Researcher: The target is the CRISPR-associated endoribonuclease Cas2 from Streptococcus mutans serotype c, and the binder is an antibody Fv.

Target sequence: MRMILMFDMPTDTAEERKAYRKFRKFLLSEGFIMHQFSVYSKLLLNNSANTAMIARLKENNPKKGNITLLTVTEKQFARMIYLNGERDTSIANSDSRLVFLGEAFPDET

Starting design: VH: QVQLVQSGAEVKKPGSSVKVSCKASGGAFSKYSSHWVRQAPGQGLEWMGGIAVLAEMIDYNQRFKGRVTITADESTSTAYMELSSLRSEDTAVYYCARAAIFPGDIEGFQYWGQGTLVTVSS VL: DIVMTQTPLSLSVTPGQPASISCRSSQSLLALFGINKLHWYLQKPGQSPQLLIYFGSNRLSGVPDRFSGSGSGTDFTLKISRVEAEDVGVYYCMQLILLRATFGQGTKLEIK

How does the antibody sit?

Modeller: All structures and changes in binding here are predictions, not measurements. H: and L: mark the antibody's heavy and light chains, target residues have no prefix, and numbering runs sequentially along each chain.

CDR-H2, CDR-H3 and CDR-L3 surround the target's loop residue Phe37. CDR-H2 also lies along the helix bearing Arg17, Tyr20, Arg21, Arg24 and Lys25. CDR-H1 hydrogen-bonds to Thr11, while CDR-L1 covers the hydrophobic Met6, Val39, Phe77 and Met80. Each round is compared with the reference, the best design so far.

Researcher: What does H:I101L do?

Modeller: H:Ile101 in CDR-H3 rests against Phe37. Predicted affinity rises slightly, and the edit enters the reference. Leucine touches the same ring, perhaps fitting a little better with its branch farther from the backbone.

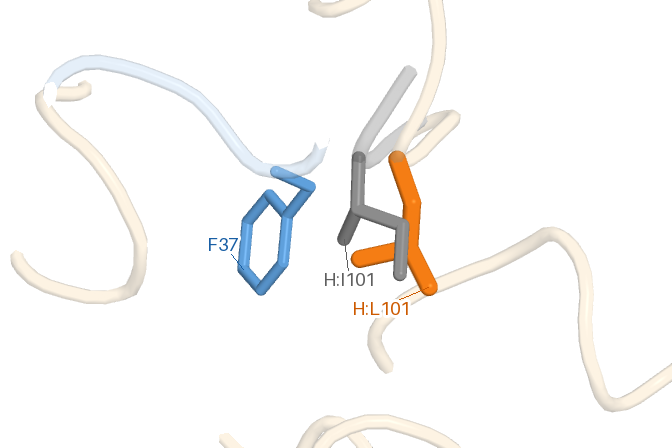
H:I101L is shown beside Phe37, with the old side chain gray, the new one orange and the target blue. In every panel, a dashed line is a polar contact in that particular model; the text follows the consensus of the predictions, so the two can differ.

Researcher: And L:I35Y + L:L98W?

Modeller: L:Ile35 in CDR-L1 grazes Gln36 and Ser90, while L:Leu98 in CDR-L3 sits against Met34, Gln36 and Phe37. Computed binding goes down sharply, so both edits are dropped. The complex cannot be placed reliably, leaving the new contacts unknown. Crowding by tryptophan is plausible, but either edit could be responsible.

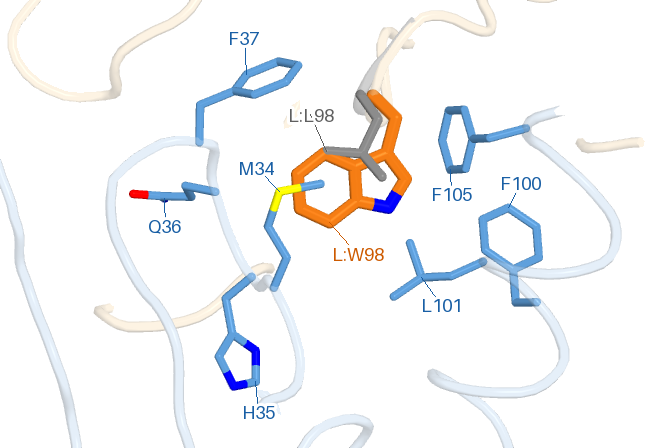
L:L98W is shown with Met34, Gln36 and Phe37, the old binder overlaid on the new pose.

Researcher: What about H:L54M?

Modeller: H:Leu54 in CDR-H2 nestles among Thr11, Arg17 and Tyr20, its backbone hydrogen-bonded to Arg21. Methionine is far inferior by the score, so leucine stays. Those contacts survive and others form, but H:Val53 loses its backbone bond to Arg21 and H:Ala55 its packing against Arg24. The longer, flexible chain may unsettle its neighbours.

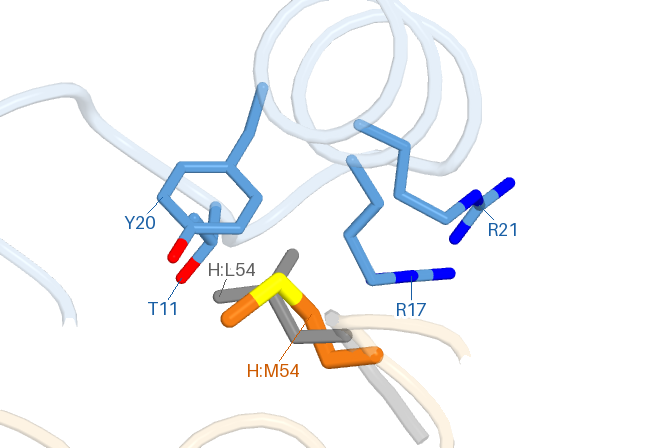
H:L54M is shown among Thr11, Arg17, Tyr20 and Arg21.

Researcher: How does H:L54V compare?

Modeller: It shortens that same leucine between Thr11, Arg17 and Tyr20. Predicted affinity decreases, and the reference stands. Valine keeps the partners, but the pose shifts and H:Glu56 trades its Lys25 salt bridge for contacts with Phe105. Valine probably fills the site less well.

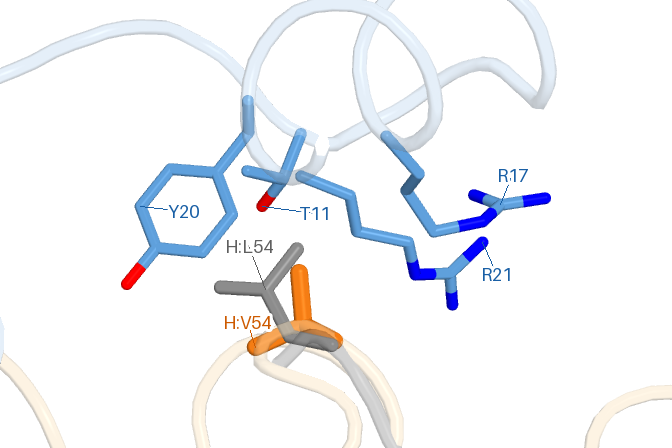
H:L54V is shown with Thr11, Arg17, Tyr20 and Arg21.

Researcher: What happens with H:M57Q?

Modeller: H:Met57 in CDR-H2 lies across Arg24, Met34 and Phe37. The edit is predicted to diminish binding and is discarded. Glutamine touches and hydrogen-bonds to Arg24 but leaves Met34 and Phe37. The polar bond apparently cannot repay the lost hydrophobic packing.

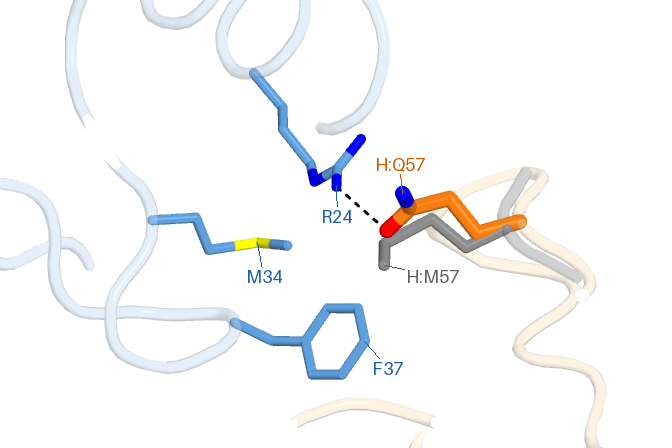
H:M57Q is shown beside Arg24, Met34 and Phe37.

Researcher: And H:F102Y?

Modeller: H:Phe102 in CDR-H3 meets the rings of Tyr20 and Phe37. Predicted affinity falls, so phenylalanine remains. In a shifted pose, tyrosine only brushes Gln36, Phe37 and Ser38. Its hydroxyl may be costly to bury in this aromatic cluster.

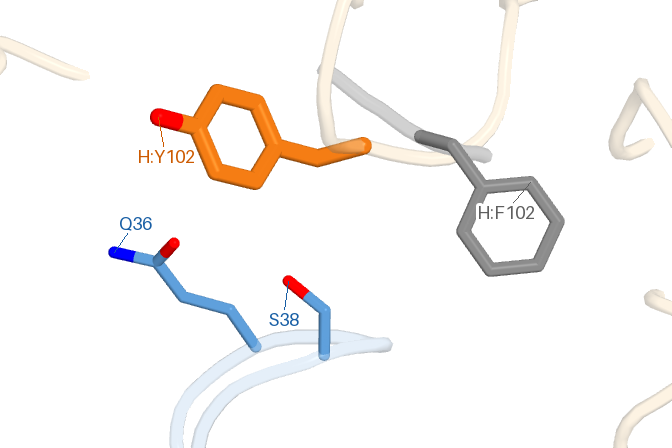
H:F102Y is shown with Gln36 and Ser38, the old binder overlaid on the new pose.

Researcher: What comes of H:L54W?

Modeller: This replaces the leucine touching Thr11, Arg17 and Tyr20. Computed binding goes down steeply, and the reference is unchanged. Tryptophan additionally reaches Phe37, but the antibody moves: H:Ala52 leaves Phe37, H:Val53 loses its Arg21 bond, and H:Ala55 stops packing against Arg24. The large ring seems to gain contact at its neighbours' expense.

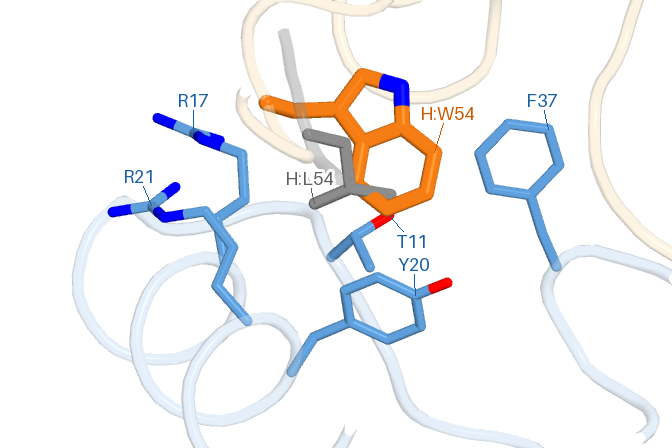
H:L54W is shown among Thr11, Arg17, Tyr20, Arg21 and Phe37.

Researcher: How does L:I35D fare?

Modeller: L:Ile35 has only glancing contact with Gln36 and Ser90. Predicted affinity increases, and the edit joins H:I101L in the reference. Aspartate merely skims Gln36, but the pose adjusts, bringing L:Leu30 against Tyr82, L:Leu32 against Ile4 and L:Leu98 against His35. The benefit is probably indirect, through better seating of the light chain.

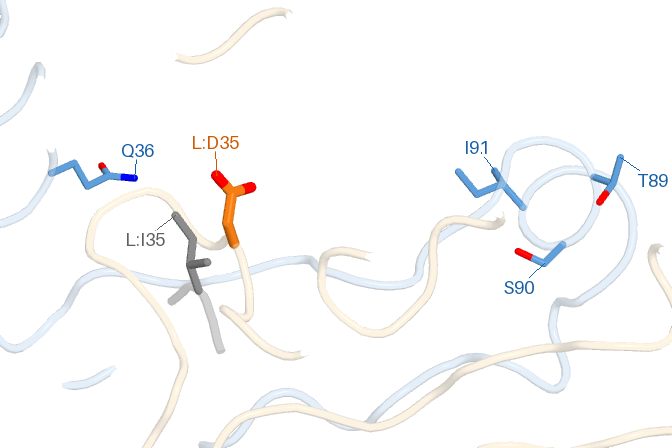
L:I35D is shown with Gln36, Thr89, Ser90 and Ile91.

Researcher: What about H:K31L?

Modeller: H:Lys31 in CDR-H1 forms a salt bridge with Asp12. Computed binding is about the same, and the edit is not kept. Leucine just grazes Thr11, while a shift gives the light chain hydrogen bonds to Glu86 and Arg87. These may offset the lost bridge and the lost packing against Ile4 and His35.

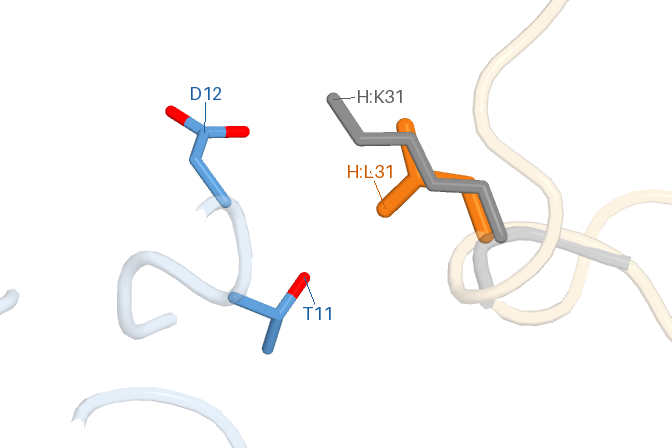
H:K31L is shown beside Thr11 and Asp12.

Researcher: And H:M57E?

Modeller: The methionine spans Arg24, Met34 and Phe37. Predicted affinity holds roughly level, so methionine stays. With the pose shifted, glutamate forms a salt bridge with Arg24 and leans on Phe105. Charge attraction may compensate for lost packing in a way that neutral glutamine cannot.

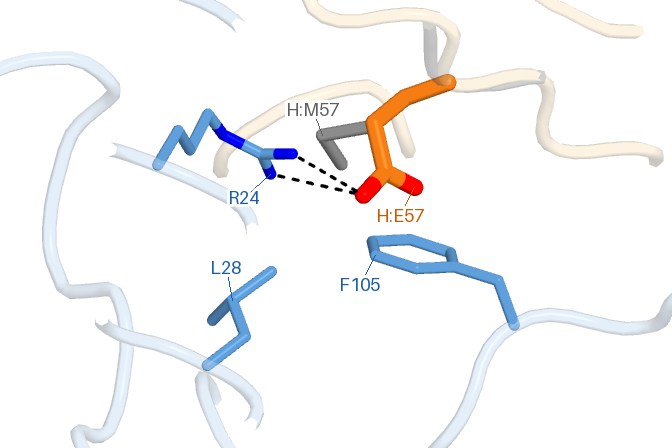
H:M57E is shown with Arg24, Leu28 and Phe105, the old binder overlaid on the new pose.

Researcher: What does H:K31R + H:G104P do?

Modeller: H:Lys31 pairs with Asp12, and H:Gly104 in CDR-H3 has no lasting target contact. Together the edits are predicted to boost binding greatly, and both enter the reference.

In the new pose, arginine forms a salt bridge with Asp8 and hydrogen-bonds to Thr11 and the Met9 backbone. H:Phe102 also reaches Asp8, and L:Lys37 meets Gln36. Arginine's broad guanidinium group can serve several partners at once, while proline, still without steady contact, may stiffen its loop. Neither edit appears alone, so the credit cannot be divided.

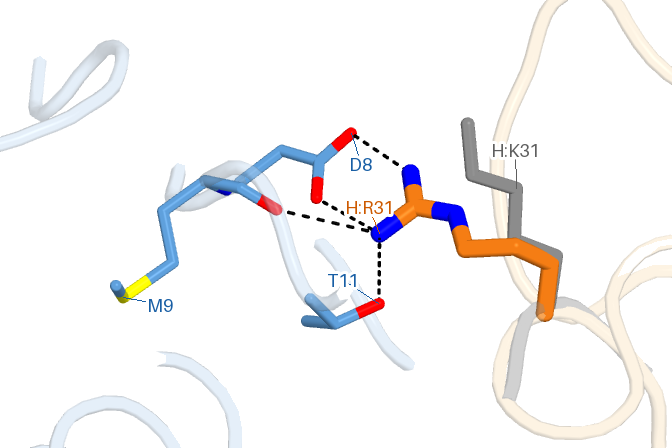
H:K31R is shown with Asp8, Met9 and Thr11, the old binder overlaid on the new pose.

Researcher: How about H:M57K?

Modeller: H:Met57 still contacts Arg24, Met34 and Phe37. Lysine is inferior by the score and is set aside. It lies against Arg24 and Met34 but loses Phe37 and puts a positive charge near Arg24. Repulsion probably adds to the packing loss, consistent with glutamate being tolerated.

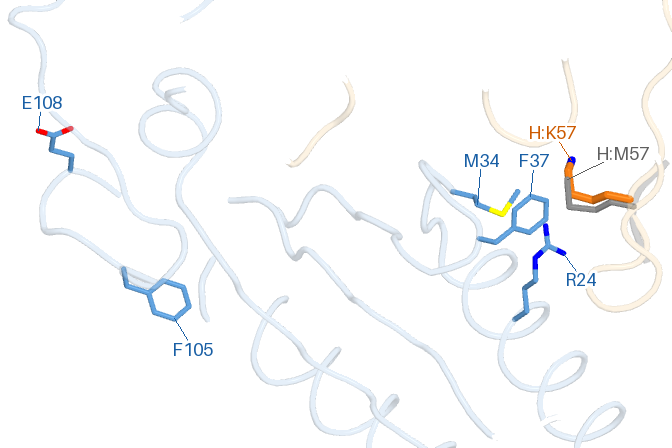
H:M57K is shown with Arg24, Met34 and Phe37.

Researcher: What happens with L:A31F + L:K37R?

Modeller: In CDR-L1, L:Ala31 lightly touches Gln36 and Tyr82, and L:Lys37 rests on Gln36. Predicted affinity is essentially unchanged, and neither edit is carried forward. The pose shifts, with phenylalanine making only faint contacts. Arginine hydrogen-bonds to Gln36 but approaches the like-charged Arg87, and L:Leu32 loses Phe77 and Tyr82. Gains and losses may cancel.

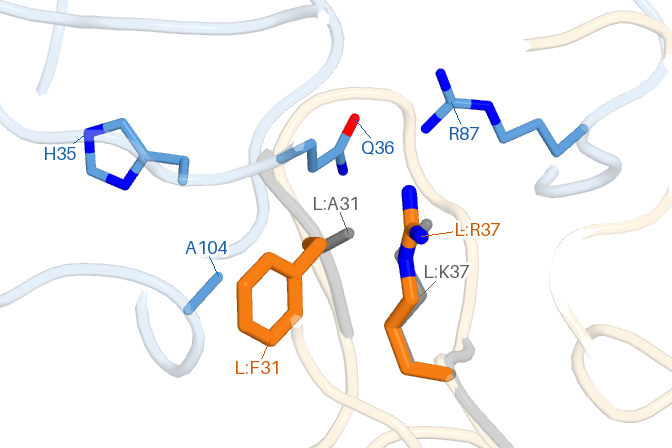
L:A31F + L:K37R is shown with His35, Gln36, Arg87 and Ala104, the old binder overlaid on the new pose.

Researcher: And H:L54F + H:A55L?

Modeller: H:Leu54 sits among Thr11, Arg17 and Tyr20, while H:Ala55 touches Arg24 and Phe37. Predicted affinity falls a long way, and the reference holds. Phenylalanine keeps the old partners and H:Leu55 meets Tyr20 and Phe37, but the pose moves, breaking the bonds from H:Ser30 to Thr11 and the bridge from H:Arg31 to Asp8. The combined bulk may pry CDR-H1 away, though each edit's share is unknown.

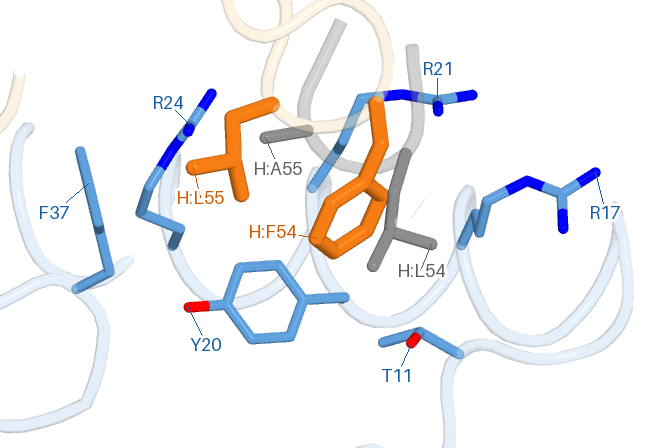
H:L54F + H:A55L is shown among Thr11, Arg17, Tyr20, Arg21, Arg24 and Phe37.

Researcher: Which design is best overall?

Modeller: The one carrying H:K31R + H:I101L + H:G104P + L:I35D. It is far superior to the start by the score, and its interface is confidently predicted.

Final design: VH: QVQLVQSGAEVKKPGSSVKVSCKASGGAFSRYSSHWVRQAPGQGLEWMGGIAVLAEMIDYNQRFKGRVTITADESTSTAYMELSSLRSEDTAVYYCARAALFPPDIEGFQYWGQGTLVTVSS VL: DIVMTQTPLSLSVTPGQPASISCRSSQSLLALFGDNKLHWYLQKPGQSPQLLIYFGSNRLSGVPDRFSGSGSGTDFTLKISRVEAEDVGVYYCMQLILLRATFGQGTKLEIK

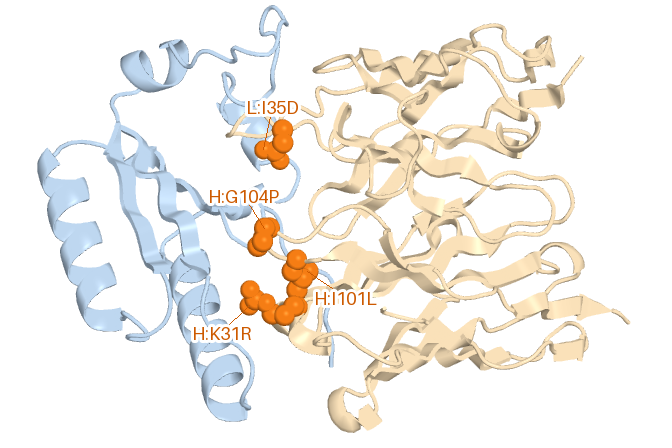
The final complex is shown with the target pale blue, the binder pale orange and side chains differing from the start as orange spheres.

Researcher: What does this target want from a binder?

Modeller: The predictions favor a hydrophobic collar around Phe37, built from small H:Ala52 and H:Ala55 together with H:Met57, H:Leu101, H:Phe102, L:Leu98 and L:Leu99. Nonpolar L:Leu30, L:Leu32 and L:Phe33 cover the patch formed by Ile4, Met6, Val39, Phe77 and Tyr82. Along the basic helix, H:Leu54 is the preferred shape among those tried, while acidic H:Glu56 and H:Glu74 pair with Lys25 and Arg17.

They also favor L:Asp35 at the edge of the interface, and H:Ser30 and H:Arg31 donating hydrogen bonds to the stretch from Asp8 to Thr11, with the arginine supported only in combination with H:Pro104.

They argue against resizing H:Leu54, adding a hydroxyl to H:Phe102, replacing H:Met57 with glutamine or lysine, and putting large aromatics in place of L:Ile35 and L:Leu98 together. An added contact seems to help little when it displaces those around it.